The target was an ERCC4 domain-containing protein from Anaerotignum, or possibly a single domain of it. Its binding site spanned several strands, the adjoining loops and part of a helix, mixing nonpolar side chains with polar and charged ones.

Target sequence: MILLEDTRQQAQKHRAKHEWFAAHDVEVVRTKLVVGDYSLPTDQSVCIDTKAGLLEICGNVTQQHRRFVEELDLAKRLGIQLIILCEEDGIAALEDVKHWSNPRLWHSPKALTGEKLYKILKSIEERHGCRFLFCRKADAGQMIVKLLAAGKAMDGERHG

Starting design, a 64-residue minibinder: NLEEQFTRVQDRIAKNGGGDSEEIRKELRKLLKEAKKESKKDKNSTKLKAYIALLEFLLRLLAQ

Co-folded model of the target and the binder:
Amino acid sequence: MILLEDTRQQAQKHRAKHEWFAAHDVEVVRTKLVVGDYSLPTDQSVCIDTKAGLLEICGNVTQQHRRFVEELDLAKRLGIQLIILCEEDGIAALEDVKHWSNPRLWHSPKALTGEKLYKILKSIEERHGCRFLFCRKADAGQMIVKLLAAGKAMDGERHG
Amino acid sequence: NLEEQFTRVQDRIAKNGGGDSEEIRKELRKLLKEAKKESKKDKNSTKLKAYIALLEFLLRLLAQ
Repeated sequence: MILLEDTRQQAQKHRAKHEWFAAHDVEVVRTKLVVGDYSLPTDQSVCIDTKAGLLEICGNVTQQHRRFVEELDLAKRLGIQLIILCEEDGIAALEDVKHWSNPRLWHSPKALTGEKLYKILKSIEERHGCRFLFCRKADAGQMIVKLLAAGKAMDGERHG
Repeated sequence: NLEEQFTRVQDRIAKNGGGDSEEIRKELRKLLKEAKKESKKDKNSTKLKAYIALLEFLLRLLAQ
């Protein structure tokens, strides 16, 4: 299996994923991608953008909001289903974000609560067409391959 | 060098907001032709196979 990895993915920050890929006969080709961090060369109808956790997502939807939604809109315009795969241990689905205790609240009263973050992420899914999925950090490599192999059919959607 | 050209074209696509142009399509066709030529010289290159597949996908995408 050949997997494309965006050149912005630094290998030492994604070692567990690379170890999983090597152990499971996944050959990684590094190249610049138009959107996201991972895709298949033969079917780019789905693309994966990984986030190191909910703290990174908080930054994306506050300080980096314009840049973040520009990538989502680009994917939507290109007909690419962009999946935001958040590597947060203890969160299995978007609904669980409502109960997430943001550790930054103890040092910053402006930091997002889990309830506010959940509402923001739901709104982003509705307005910009991405999907927020979650996995443990140790499972990210397997999840990337699983999601890309399923393609748009994993959604069960027949919208276009 | 082929990789650098891929990066430049993909950056142009992103700067145009996913908008296509005849110039971008022409550049993609040129890169595809060059990648296929290199693939005939090194038919076991997984990297060249991946670039060819990506270029073909981008051309289909922008033709819509």

At the start, the binder's first helix met a target loop: Thr7 and Gln10 lay against the target's Lys32, Gln10 hydrogen-bonded to the loop's backbone, and Asp11 formed a salt bridge with that lysine. The binder's third helix ran across the target's Ile2, Leu4, Glu27 and Val29 and reached its Pro41, Thr42, Gln44 and Leu78.

Each candidate was made by editing the binder that was the best design so far. All structures and changes in binding described here were computed, and none was measured.

## Candidate 1: Asp11Asn

Asp11Asn, in the first helix, left the ranking about the same. The neutral amide gave up the salt bridge to the target's Lys32 and only grazed that residue, suggesting that the ion pair contributed little net benefit. The starting design was retained.

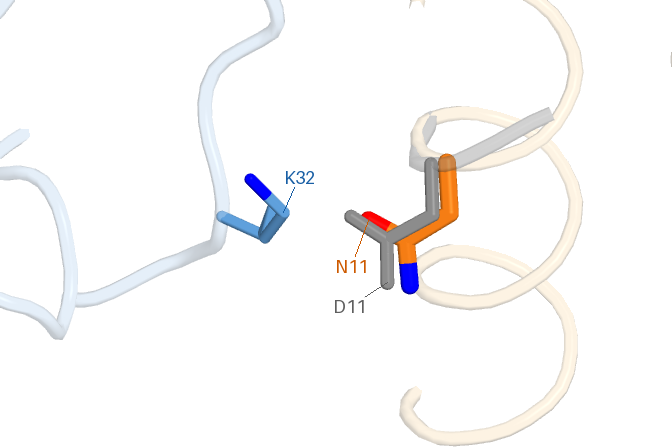
Asp11Asn, with the old side chain in gray, the new one in orange and the target's Lys32 in blue. Here and below, any dashes link polar atoms that lie close in one sampled model; the discussion ignores those that don't recur across predictions.

## Candidate 2: Leu58Asp

Leu58Asp, in the third helix, was favored by the calculation and became the best design so far. Neither side chain more than brushed the target's Val34, so direct contact did not explain the gain. Elsewhere, binder Ile13 settled against target Val34, binder Thr46 met target Val29, and the backbone of binder Ala53 hydrogen-bonded to target Gln44, while binder Gln10 lost its hold on target Leu33. The edit may have acted by shifting how the helices sat.

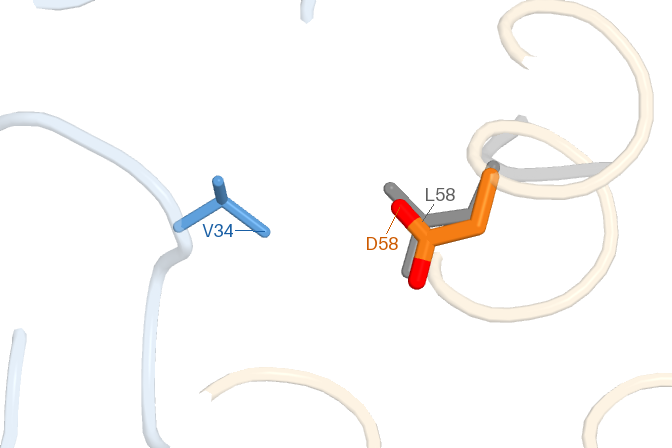
Leu58Asp, shown with the target's Val34.

## Candidate 3: Lys47Arg and Leu54His

With Lys47Arg and Leu54His in the third helix, the design ranked lower and was set aside. Position 47 remained at the fringe of the site. Leu54 had rested against the target's Leu4, Thr31 and Gln44; histidine lost the Thr31 contact but hydrogen-bonded to Gln44. A polar ring may have suited this partly nonpolar patch poorly, although the two edits were not separated.

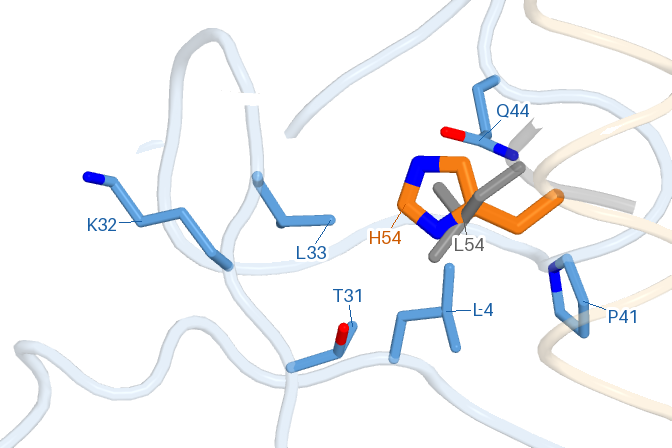
Leu54His among the target's Leu4, Thr31, Lys32, Leu33, Pro41 and Gln44.

## Candidate 4: Leu54Pro

Leu54Pro made the modelled interface deteriorate and was dropped. Proline still touched the target's Gln44 but no longer reached its Leu4 or Thr31. The lost nonpolar contact was a likely cause, and proline, lacking a backbone amide hydrogen, may also have strained the helix.

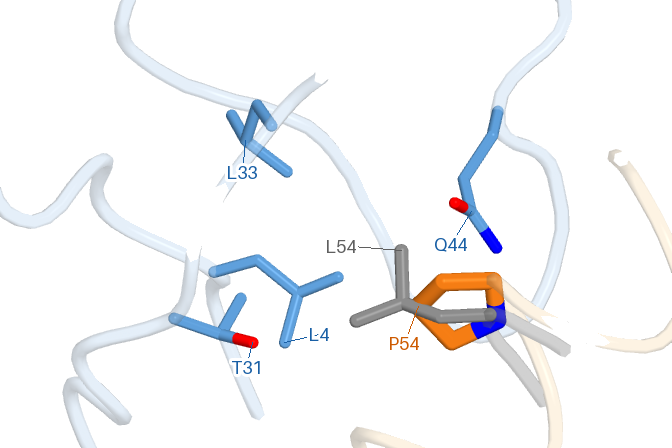
Leu54Pro with the target's Leu4, Thr31, Leu33 and Gln44.

## Candidate 5: Phe6Tyr

Phe6Tyr, in the first helix, was disfavored by the calculation and was not kept. Both rings only skimmed the target's Thr31 and Lys32, so the added hydroxyl found no evident partner. Binder Tyr51 gained a hydrogen bond to target Thr31, but those from binder Gln10 and Ala53 to target Lys32 and Gln44 disappeared, perhaps a poor exchange.

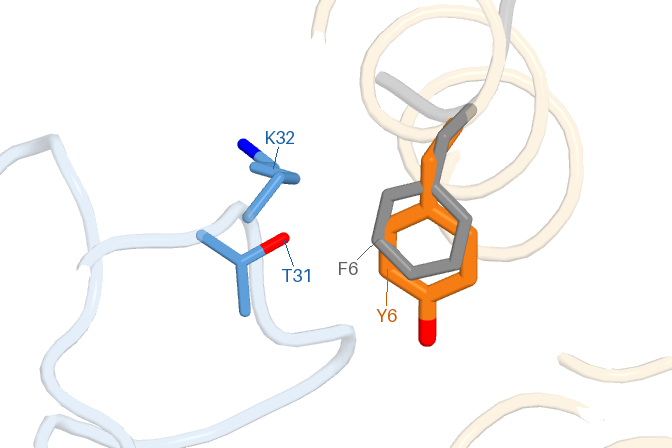
Phe6Tyr beside the target's Thr31 and Lys32.

## Candidate 6: Asp11Gly and Tyr51Asp

Pairing Asp11Gly in the first helix with Tyr51Asp in the third made no appreciable difference to the ranking. Glycine forfeited the salt bridge to target Lys32, while Asp51 hydrogen-bonded to target Thr31, which tyrosine had hardly reached. Binder Lys47 also engaged that threonine, but binder Thr46 let go of target Glu27. Gains and losses may have cancelled, and neither edit was carried forward.

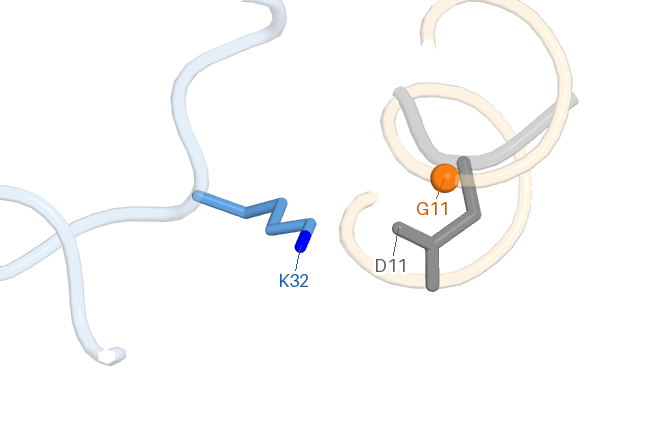
Asp11Gly with the target's Lys32.

## Candidate 7: Ile13Met

Ile13Met, in the first helix, ranked lower, so isoleucine stayed. Both residues lay against the target's Val34, but with methionine, binder Thr46 and Phe57 lost their respective contacts with target Val29 and Ile80. The stiffer, branched isoleucine may have held the binder in a better position.

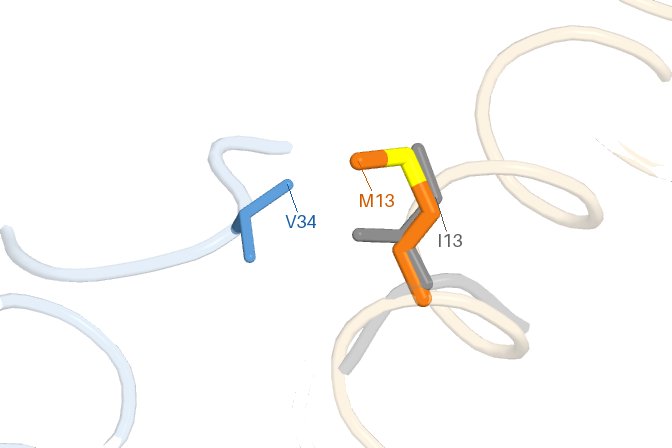
Ile13Met next to the target's Val34.

## Candidate 8: Leu54Met and Phe57Trp

When Leu54Met and Phe57Trp entered the third helix together, the modelled interface improved, and both were carried forward. Methionine preserved leucine's contacts with the target's Leu4, Thr31 and Gln44 and added Pro41. Phenylalanine had touched the target's Gln44 and Ile80, whereas tryptophan spread along its Asp43, Gln44 and Ser45. A flexible nonpolar chain and a broader ring plausibly covered this loop more fully, though neither could be credited alone.

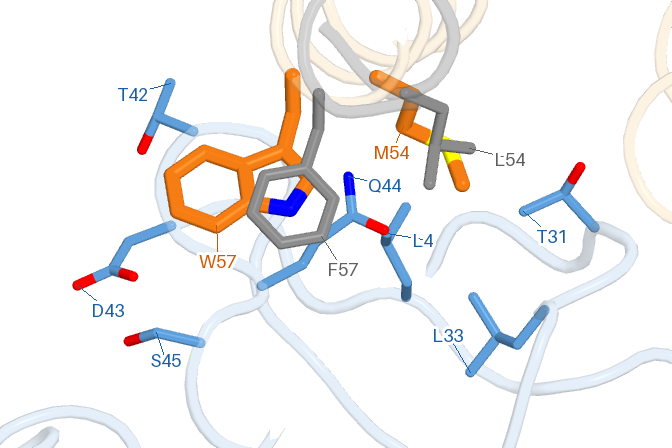
Leu54Met and Phe57Trp with the target's Leu4, Thr31, Leu33 and Thr42 through Ser45.

## Candidate 9: Ala50Gly

Ala50Gly, in the third helix, was strongly disfavored by the calculation and was discarded. Alanine's methyl group had nestled against the target's Val29 and Pro41. Glycine made only glancing contacts, and binder Met54 also parted from target Pro41. Removing the methyl probably left a gap and loosened the helix that carried much of the interface.

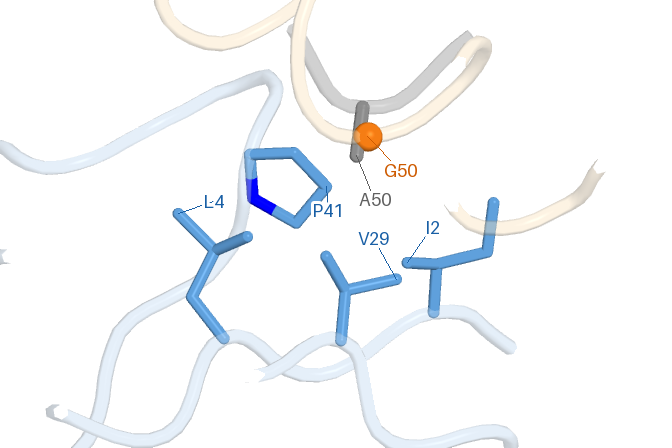
Ala50Gly among the target's Ile2, Leu4, Val29 and Pro41.

## Candidate 10: Lys47Glu and Trp57Leu

The candidate carrying Lys47Glu and Trp57Leu ranked far lower and went no further. The calculation could not place this binder reliably on the target, so there were no new contacts to interpret. Removing the large ring from the target's Asp43 to Ser45 stretch could have been responsible, as could reversing the charge near the target's Arg30.

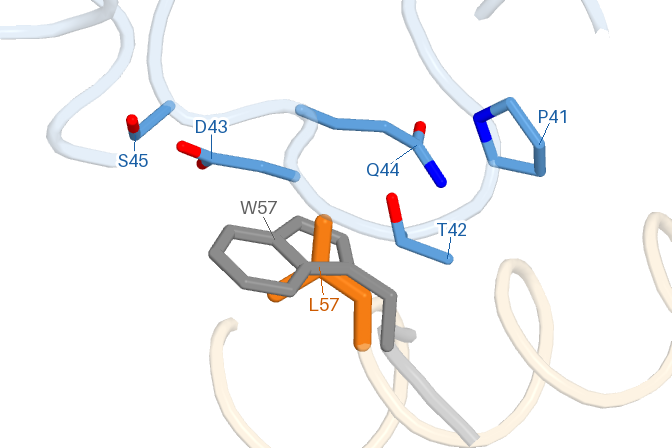
Trp57Leu with the target's Pro41 through Ser45.

## Candidate 11: Gln10His and Tyr51Leu

Under Gln10His and Tyr51Leu, the modelled interface deteriorated sharply, and both were rejected. Histidine retained the hydrogen bond to the backbone of target Lys32 and the contact with target Val34, but no longer lay closely against the lysine. Leu51 lost tyrosine's faint contact with target Thr31. These modest differences did not account for so large a drop.

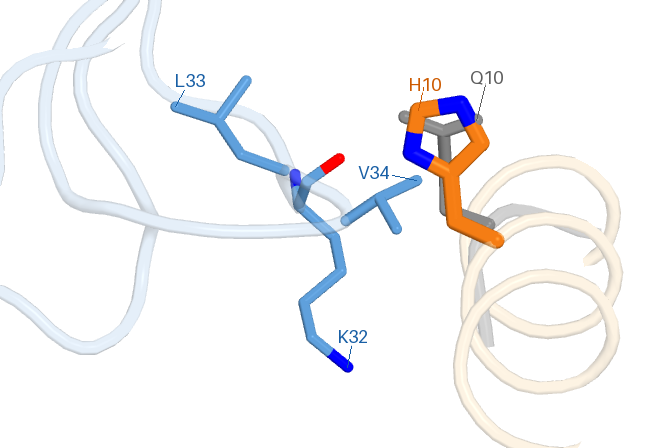
Gln10His alongside the target's Lys32, Leu33 and Val34.

## Candidate 12: Phe6His and Ala50Leu

Phe6His combined with Ala50Leu was disfavored, leaving the best design so far unchanged. Histidine formed a hydrogen bond to target Thr31, which phenylalanine had only skimmed, and leucine kept alanine's contacts with target Val29 and Pro41. However, binder Thr46 detached from target Ile2 and Glu27. The bulkier leucine may have lifted that end of the third helix, but its effect was not isolated.

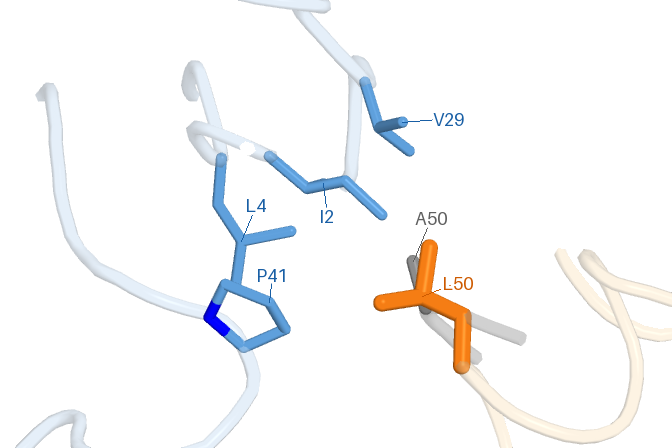
Ala50Leu with the target's Ile2, Leu4, Val29 and Pro41.

## Candidate 13: Arg60Ala and Leu61Phe

Arg60Ala and Leu61Phe, near the end of the third helix, ranked about level with the best design so far and were not adopted. Arginine had grazed target Thr42 and leucine had rested on target Leu78; neither replacement made a lasting contact. Either this end mattered little, or new contacts from binder Tyr51 and Trp57 to target Thr31 and Thr42 compensated.

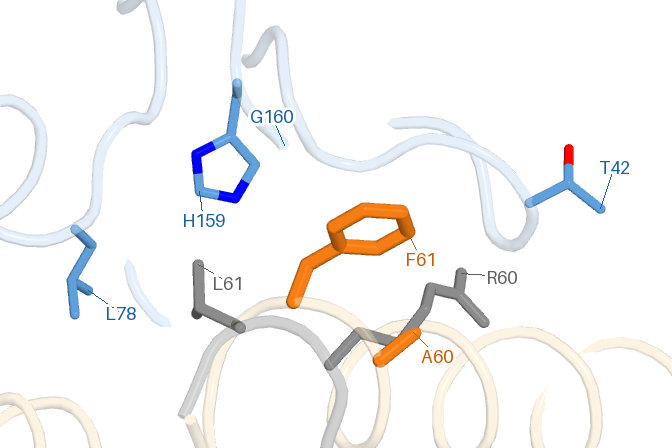
Arg60Ala and Leu61Phe with the target's Thr42, Leu78, His159 and Gly160.

## Candidate 14: Asp11Asn

Asp11Asn, now made in a design containing Asp58, Met54 and Trp57, ranked higher and was kept. The salt bridge to target Lys32 again gave way to a faint contact, but this time binder Tyr51 gained a hydrogen bond to target Thr31, which may have helped. Since the same edit had been neutral in the starting design, its value appeared to depend on the surrounding sequence.

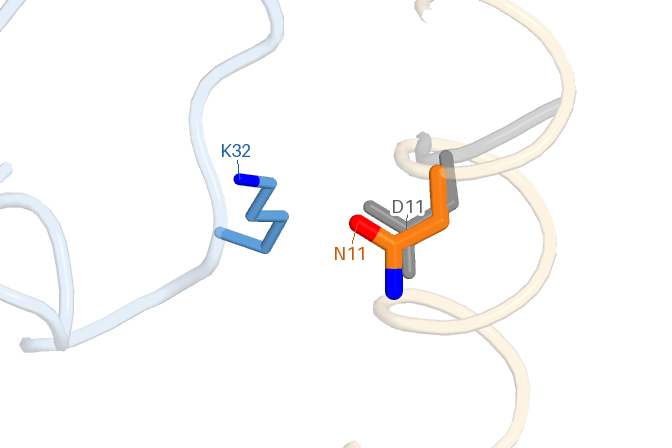
Asp11Asn beside the target's Lys32.

## Candidate 15: Lys47Gln

With Lys47Gln the modelled interface deteriorated, so lysine remained. Both side chains made only marginal contact with target Val29, but the hydrogen bond between binder Tyr51 and target Thr31 vanished. Lysine's contribution was perhaps indirect, through its charge or its influence on neighboring residues.

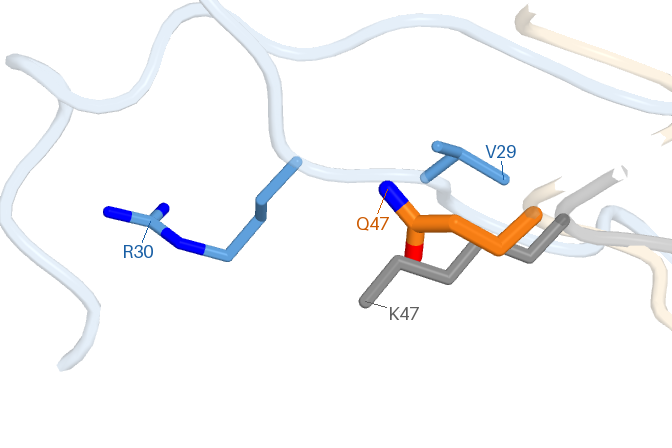
Lys47Gln near the target's Val29 and Arg30.

## Candidate 16: Phe6Leu and Arg25Met

Phe6Leu in the first helix and Arg25Met in the second were together favored by the calculation, giving a new best design so far. Leucine, like phenylalanine, only brushed target Thr31, and position 25 had no persistent target contact before or after. Binder Asn11 closed against target Lys32 and binder Trp57 reached target Ile80, although binder Tyr51 lost its hydrogen bond. A smaller residue at position 6 may have allowed a closer fit, but an effect of Met25 could not be excluded.

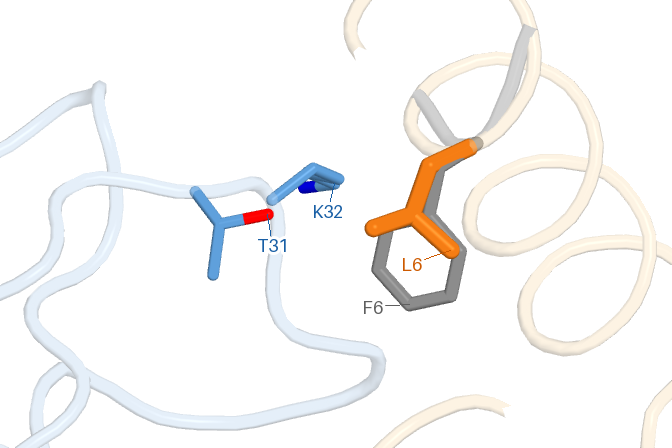
Phe6Leu with the target's Thr31 and Lys32.

## Candidate 17: Asn44Gly

Asn44Gly, in the binder loop before the third helix, left the ranking essentially unchanged and was not retained. Neither residue engaged the target consistently, which fitted a position outside the interface.

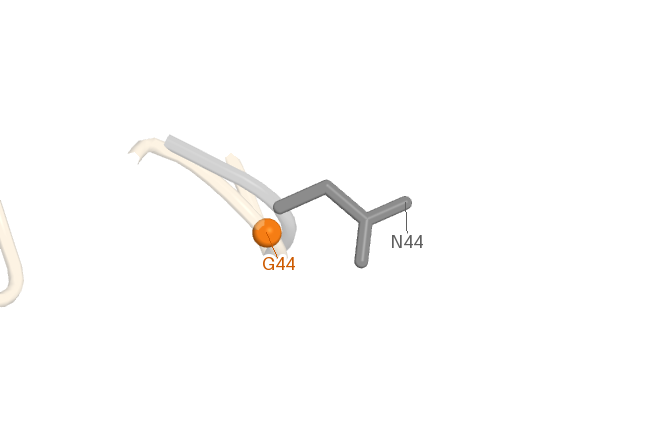
Asn44Gly, with no target residue near enough to be drawn.

## The final design and what the target favored

Candidate 16 was the best design overall. It carried Phe6Leu, Asp11Asn, Arg25Met, Leu54Met, Phe57Trp and Leu58Asp, ranked far higher than the starting design, and had a confidently predicted interface.

Final sequence: NLEEQLTRVQNRIAKNGGGDSEEIMKELRKLLKEAKKESKKDKNSTKLKAYIAMLEWDLRLLAQ

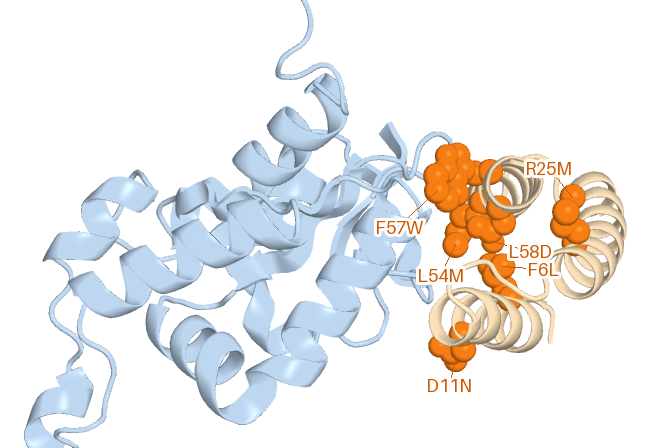
The final complex, with the target in pale blue, the binder in pale orange and side chains that differ from the start as orange spheres.

The predictions favored a third helix with a graded nonpolar face: a small alanine at position 50 against target Val29, a flexible methionine at 54 against target Leu4, Thr31 and Pro41, and a broad tryptophan at 57 against target Asp43, Gln44 and Ile80, the last two supported as a pair. Binder Thr46, Ala53 and Leu61 extended this face, and the backbone of binder Gly17 hydrogen-bonded to target Arg77.

On the first helix, the predictions favored neutral amides at positions 10 and 11 around target Lys32, with Gln10 bonding to its backbone, and a branched isoleucine at 13 against target Val34. A salt bridge to that lysine was dispensable. At the margins, binder Lys47 and Asp58 were preferred despite little direct contact, as was Leu6 together with Met25.

The clearest things to avoid in the binder, by the calculation, were glycine at 50, proline at 54, tyrosine at 6, methionine at 13 and glutamine at 47. Histidine at 6, 10 or 54, leucine at 50, 51 or 57, and arginine or glutamate at 47 were tested only in pairs that ranked lower, so their individual costs remained uncertain. An added hydrogen bond did not reliably improve predicted binding, which appeared to depend more on a close fit of both helices to the target.